# Nanobody mutations against a Bacillaceae aspartyl protease family protein

The target was an aspartyl protease family protein from Bacillaceae, possibly a single domain of it.

Target sequence: MKNLIEEDGVLLTEMAMTNAGNELNLQRVLVNTGVKNTVISSDAALKLGLITDEVDTDNKEVEFIKIGNITIHDFEVGIFSIDELQGYDGILGIDFLKKVGAVINLGSLTLYKANVK

Starting nanobody, numbered sequentially along the chain: QVQLQESGGGLVQAGGSLRLSCAASGTDSSNDINGWYRQAPGKEREFVATILFFGLTNYADSVKGRFTISRDNAKNTVYLQMNSLKPEDTAVYYCAVIDLNGYVRRYWGQGTQVTVSS

Modelled complex:
């Protein structure tokens, strides 16, 4: 279970990522069910070894992602500059949320994987 | 195919105002990130402004307080209102769409010239 932060009418989460022996905890990831594809900042992608320079705009596969009790391996993300992402470290889209069976509880401001089936 | 067409550029005196428009076709960009960039002669293209869905905006420090990005979702059009223009604002201005909902990439317009005379 992960506590969400509400800021200026949007929901934010932390997101821990591991790739190529690098670990990074993204602090301000926008949670948005109206966006299909998950993306992260080019700064985060550089630190994770997903890209070697900021001109590489191909989608990249991240080895491991963790948000509270939610985990996923080998997940594809898009990469854009921090300025383009409004200073957010990323946007968590429906592709991630649906694949992991995420629950967003707006009453408690929590994000977690449901214990179903 | 996504196509972006800028308009509203031209010649203006320092201290003046212009409003740029960017009409998008081939996509509904209302759930994407929309932006403006500029490139002066001999310089690299630089970020000017972005607008996220829900109307959240970000600006380069050099234009904060003078420029305003906005979006008309019904017209699939993004605007850049440029006030208090300075000679250093002279550049070709490009709009961009960062498509988060289809093929995850940037699309660019062809650019519009803005010239600010002293």

All structures and changes in binding were predicted by computation, and none was checked experimentally.

## Design 1: F53→I, T57→D, I98→T

In the starting nanobody, CDR2 residue F53 lay against target L30, N32 and V35, T57 grazed target Q86, and I98 in CDR3 met target F80 and E84. Mutating all three was predicted to impair binding severely. No reliable pose emerged, so the damage could not be traced to one mutation. The starting sequence remained the current lead.

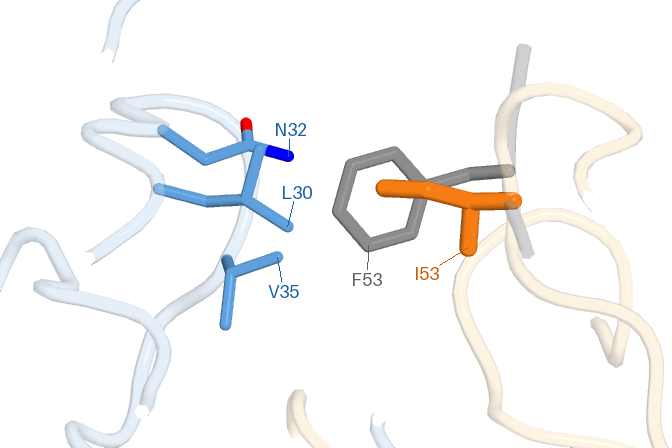
F53→I with target L30, N32 and V35, showing the old side chain in gray, the new one in orange and target residues in blue. The close-ups each come from a single predicted structure, whose polar contacts are dashed; only those that persist from model to model count as bonds in the text.

## Design 2: N31→M

Methionine replaced N31, a CDR1 residue that only brushed target G34 and V35. Predicted affinity fell. M31 found no lasting partner, and binder L100 lost its contact with target V39, suggesting that this peripheral mutation disturbed the seating of CDR3.

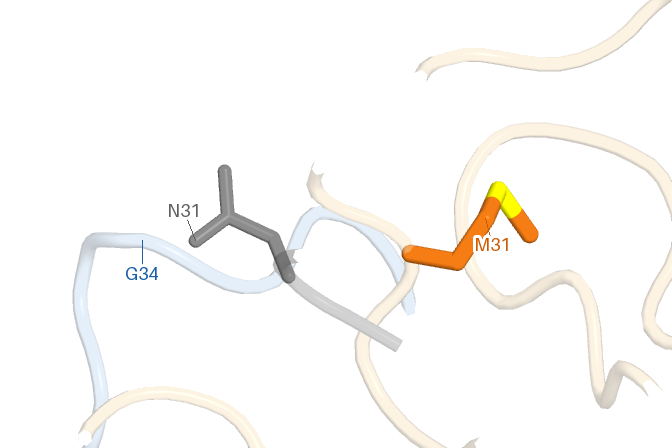
N31→M shown with target G34.

## Design 3: L52→Y, L56→Q, L100→G

Three binder leucines changed. L52 had rested on target Q86, and L56 on target Y88, with a backbone hydrogen bond to Q86. L100 had touched target V35 and V39 while its backbone bonded to N37. The predicted effect was strongly negative. The complex could not be modelled with confidence; removing the L100 side chain was one plausible cause among several.

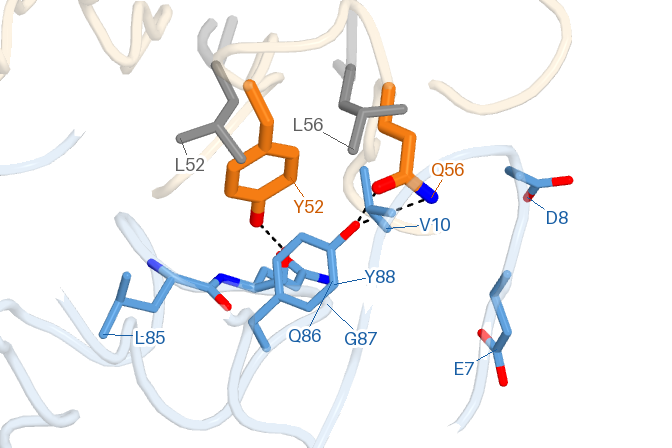
L52→Y and L56→Q with target E7, D8, V10, L85, Q86, G87 and Y88.

## Design 4: L56→S

L56 in CDR2, which leaned on target Y88 and bonded to Q86 through its backbone, became serine. This was predicted to improve binding, and the design became the current lead. S56 gave up the Y88 contact but kept the backbone bond and added a second hydrogen bond to target Q86. A small hydroxyl pairing with the glutamine was apparently worth more than the leucine's packing.

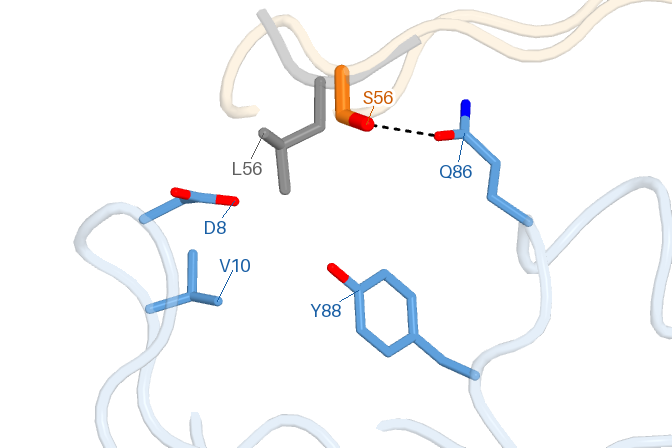
L56→S with target D8, V10, Q86 and Y88.

## Design 5: I33→V

In the current lead, I33 of CDR1 lightly touched target E84, L85 and I91. Shortening it to valine brought a predicted loss. V33 reached only E84, and only faintly, so the extra methyl group of isoleucine probably helped fill space beside the two hydrophobic target residues.

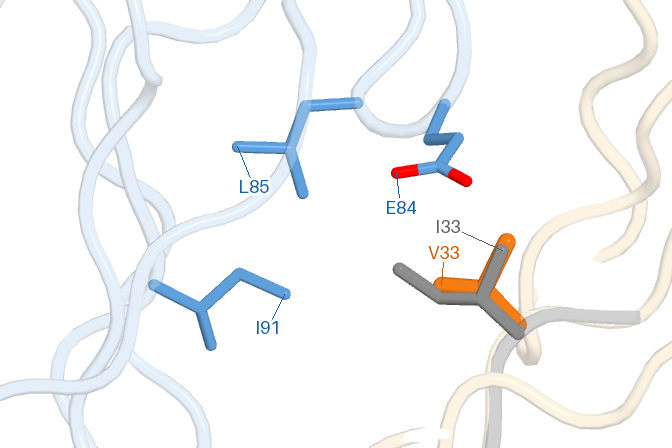
I33→V with target E84, L85 and I91.

## Design 6: I33→K, F54→L, L100→I

Binder I33 sat at the edge of target E84, L85 and I91, while F54 covered target V10 and L30, and L100 engaged target V35, N37 and V39. Together the mutations were predicted to destabilize the complex greatly. There was no trustworthy pose to inspect. A charge near hydrophobic residues, a lost ring or altered branching could each have contributed.

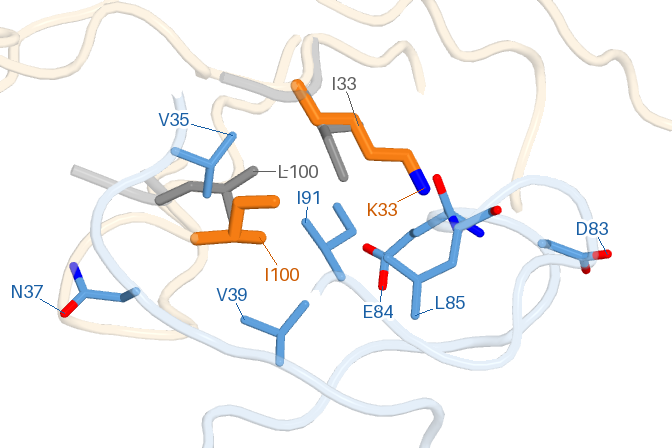
L100→I and I33→K laid onto the earlier design's pose, with target V35, N37, V39, D83, E84, L85 and I91.

## Design 7: L52→I, S56→E, N101→P

Before mutation, binder L52 contacted target Q86 and Y88, S56 bonded twice to Q86, and N101 lay against target K36 and bonded to its backbone. Predicted affinity fell sharply, and no binding mode could be assigned reliably. Proline lacks asparagine's hydrogen-bonding amide, and glutamate is much longer than serine, but neither effect was isolated.

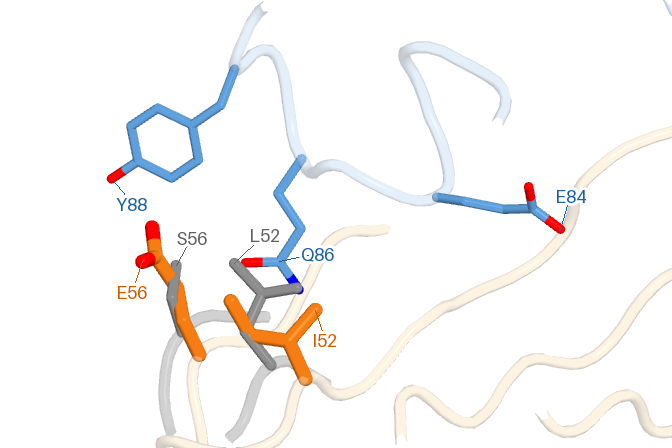
L52→I and S56→E with target E84, Q86 and Y88.

## Design 8: L100→V

Valine replaced L100 in CDR3, whose side chain spanned target V35 and V39 and whose backbone bonded to N37. The predicted effect was negative. V100 preserved the backbone bonds and the V35 contact but no longer reached V39, which suggested that this hydrophobic patch needed the length of leucine.

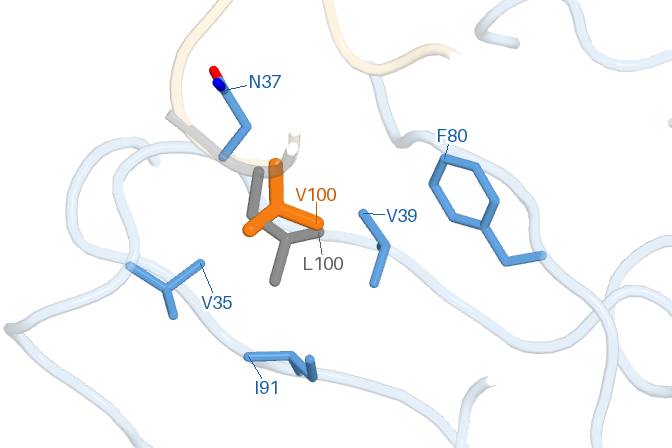
L100→V with target V35, N37, V39, F80 and I91.

## Design 9: T57→S, I98→F, N101→Q

Binder T57 skimmed target Q86, I98 sat against target F80 and E84, and N101 held target K36. The combination was predicted to impair binding. S57 and F98 kept their predecessors' partners, while Q101 bonded to target G34, K36 and N37 but stopped packing against K36. Binder I33 and L100 gained contacts with target F80, and binder N58 lost its bond to the target D83 backbone. With contacts both gained and lost, the structure did not explain the result.

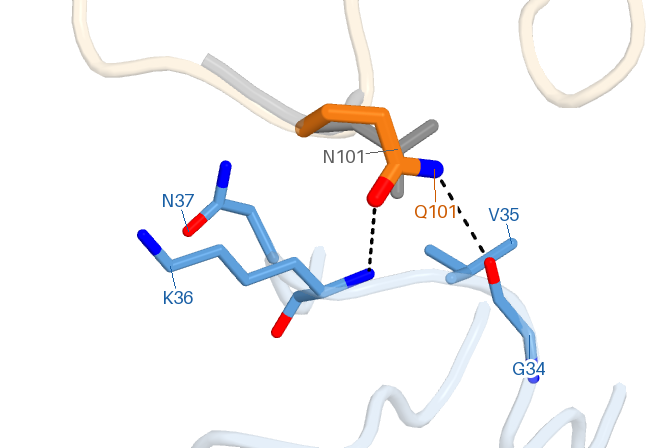
N101→Q with target G34, V35, K36 and N37.

## Design 10: L52→R

Arginine took the place of binder L52, which lay against target Q86 and Y88. A large predicted loss followed, with no dependable pose. The site probably could not accommodate a bulky, charged group that is costly to remove from water.

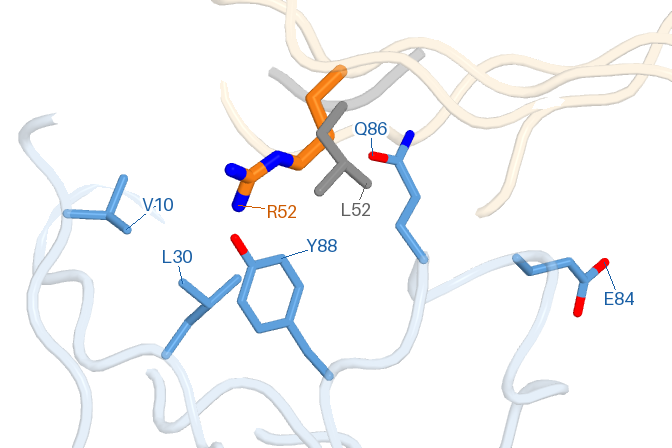
L52→R laid onto the earlier design's pose, with target V10, L30, E84, Q86 and Y88.

## Design 11: T50→I

T50 in CDR2 touched target E84 and hydrogen-bonded to Q86 through both backbone and side chain. Isoleucine here was predicted to destabilize the complex severely. Although the pose was too uncertain to read, the likely cause was the exchange of a bonding hydroxyl for nonpolar bulk beside the glutamine.

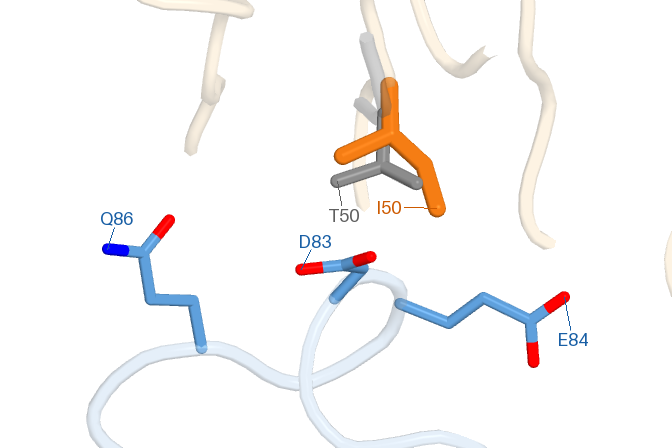
T50→I with target D83, E84 and Q86.

## Design 12: L100→Y

Binder L100, seated on target V35 and V39 and bonded to N37, became tyrosine. Predicted affinity dropped steeply, and the nanobody could not be placed with confidence. Valine had seemed too short here; the rigid, polar-tipped ring was probably too large, pointing to a closely fitted site.

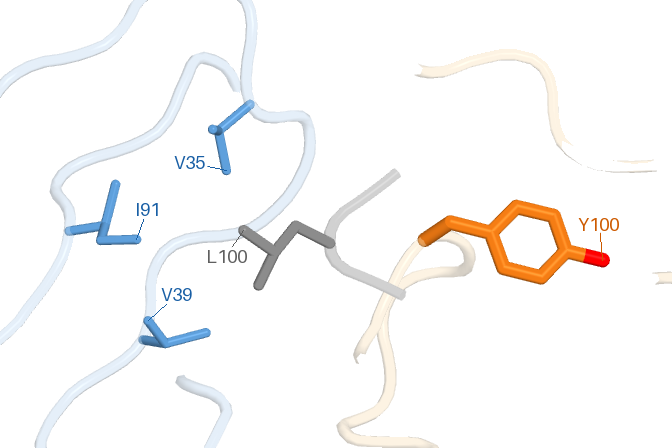
L100→Y with target V35, V39 and I91.

## Design 13: L52→M, T57→S, N58→S

All three CDR2 residues touched target Q86, T57 only faintly. L52 also met target Y88, and N58 bonded to the backbone of target D83. The predicted effect was positive, and these mutations joined S56 in the current lead. M52 retained both partners and added target L85, while S57 and S58 stayed by Q86 and the D83 bond disappeared. Flexible, uncharged methionine may have fitted the surface better, although its contribution was not separated from those of the serines.

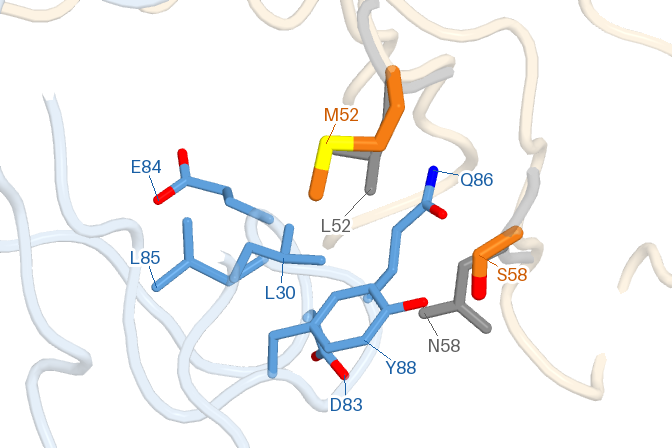
L52→M and N58→S with target L30, D83, E84, L85, Q86 and Y88.

## Design 14: R106→Y

R106 in CDR3 lay on target F80 and formed a salt bridge with E84. Tyrosine in its place was predicted to impair binding. Y106 touched both residues and hydrogen-bonded to E84, and binder R105 picked up target T57. However, binder V104 lost target N37 and F80, and binder F53 lost target V35. The new contacts apparently did not make up for the missing charge pair and packing.

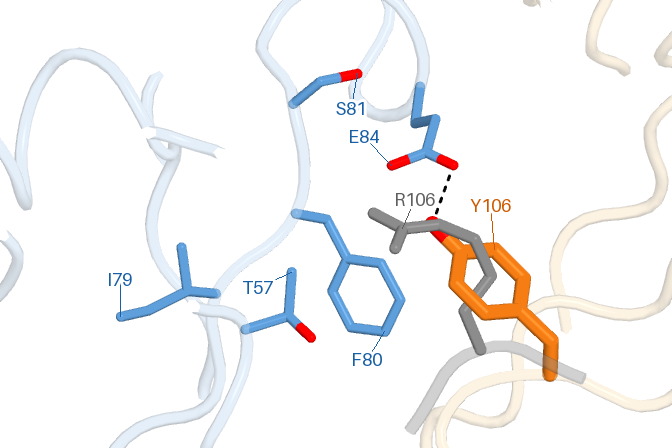
R106→Y with target T57, I79, F80, S81 and E84.

## Design 15: I98→F

Binder I98, resting against target F80 and E84, was changed to phenylalanine on its own. Predicted affinity rose, making this the current lead. F98 kept both contacts, and binder L100 now also reached target F80 and I91. The larger ring probably tightened the hydrophobic cluster around F80. The predicted loss in design 9 therefore seemed to reflect the accompanying mutations, perhaps N101→Q, or the earlier CDR2 sequence.

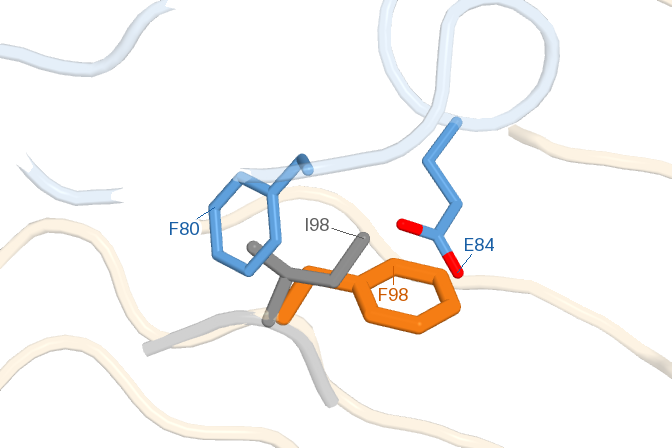
I98→F with target F80 and E84.

## Design 16: F54→L

Leucine replaced F54 in CDR2, whose ring by now covered target V10, L30 and Y88. The mutation was predicted to destabilize the complex. L54 merely grazed V10, and binder M52 lost target Y88. The breadth of the aromatic ring appeared necessary to span this patch.

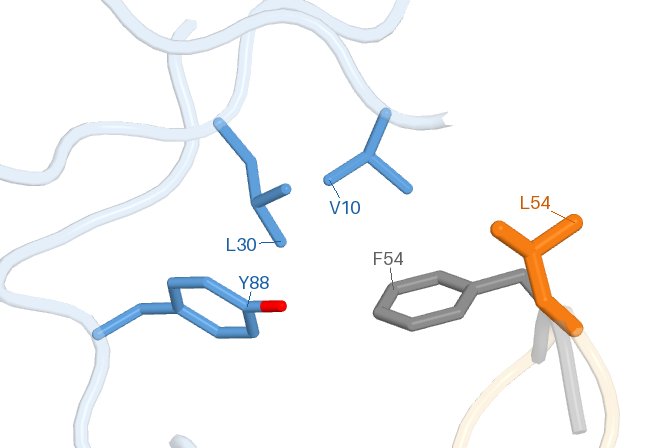
F54→L with target V10, L30 and Y88.

## Design 17: T50→N, S58→T, N101→Q

Binder T50 made two hydrogen bonds to target Q86, S58 rested on the same residue, and N101 engaged target K36. The result was a large predicted loss. N50 bonded to the backbone of target D83 and E84 but kept just one bond to Q86, which T58 still touched. Q101 exchanged target K36 for the G34 backbone, and binder M52 lost target Y88. The new bonds may have been poor substitutes for the original ones, though no single mutation could be blamed.

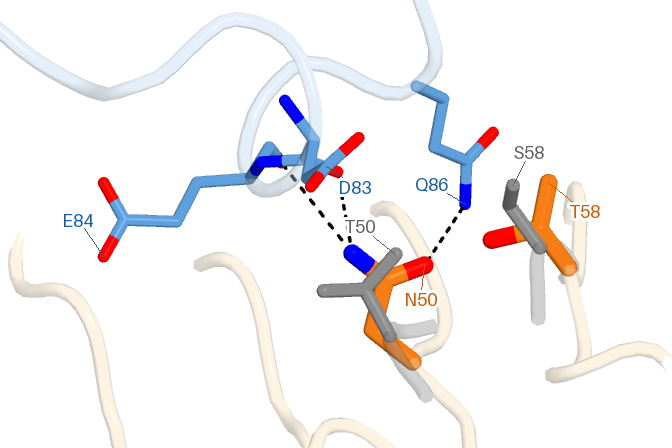
T50→N and S58→T with target D83, E84 and Q86.

## Design 18: G102→S, Y103→L, R106→G

In CDR3, the G102 backbone bonded to target N37, which Y103 brushed. R106 paired with target E84, lay on F80 and bonded to the I79 backbone. These mutations were predicted to impair binding greatly. L103 packed against target N37, N59 and G78, but G106 had no stable contact, and binder S102 and L100 each lost a backbone bond to N37. Losing the salt bridge and loosening the loop probably outweighed the added packing.

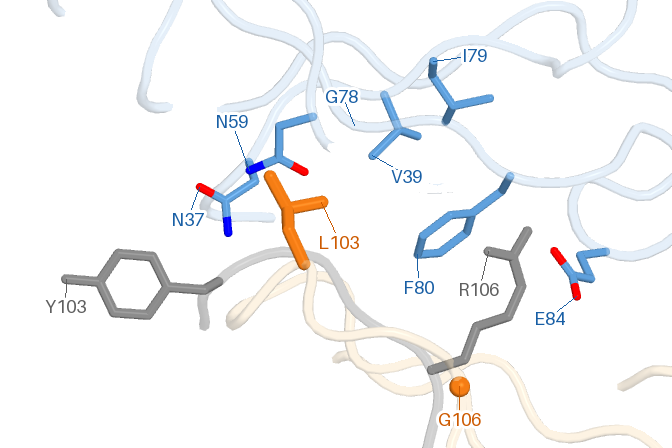
Y103→L and R106→G with target N37, V39, N59, G78, I79, F80 and E84.

## Final design: L52→M, L56→S, T57→S, N58→S, I98→F

Design 15 was the best overall, with a confidently modelled interface and a large predicted gain over the starting nanobody.

Final sequence: QVQLQESGGGLVQAGGSLRLSCAASGTDSSNDINGWYRQAPGKEREFVATIMFFGSSSYADSVKGRFTISRDNAKNTVYLQMNSLKPEDTAVYYCAVFDLNGYVRRYWGQGTQVTVSS

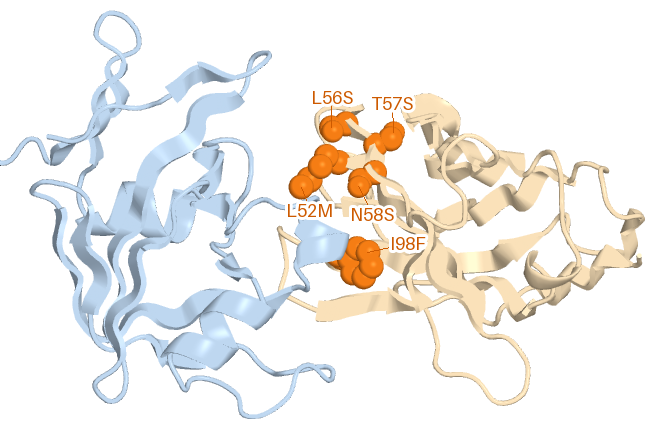
The whole final complex, with the target in pale blue, the binder in pale orange and side chains that differ from the start as orange spheres.

## What the target wanted from a binder

In CDR2, the predictions favored small hydroxyl-bearing residues around target Q86: binder T50 and S56 supplied hydrogen bonds, with S58 alongside. The neighboring hydrophobic surface suited aromatic F54 over target V10, L30 and Y88, and a flexible nonpolar residue at binder position 52, although methionine was tested only with other mutations.

In CDR3, they favored F98 against target F80, and leucine at position 100 to reach target V35, V39, F80 and I91. The backbones of binder L100 and G102 held target N37, while N101 held target K36. Binder R106 supplied a positive charge for target E84, which also hydrogen-bonded to the unmutated framework residue Y37.

Single mutations argued against arginine at binder position 52, nonpolar bulk at 50, a shorter or much larger side chain at 100, trimming I33 or F54, methionine at 31, and exchanging R106 for neutral tyrosine. Extra contacts alone did not ensure a predicted gain; the favored designs refined the fit while preserving the bonds to target N37, E84 and Q86.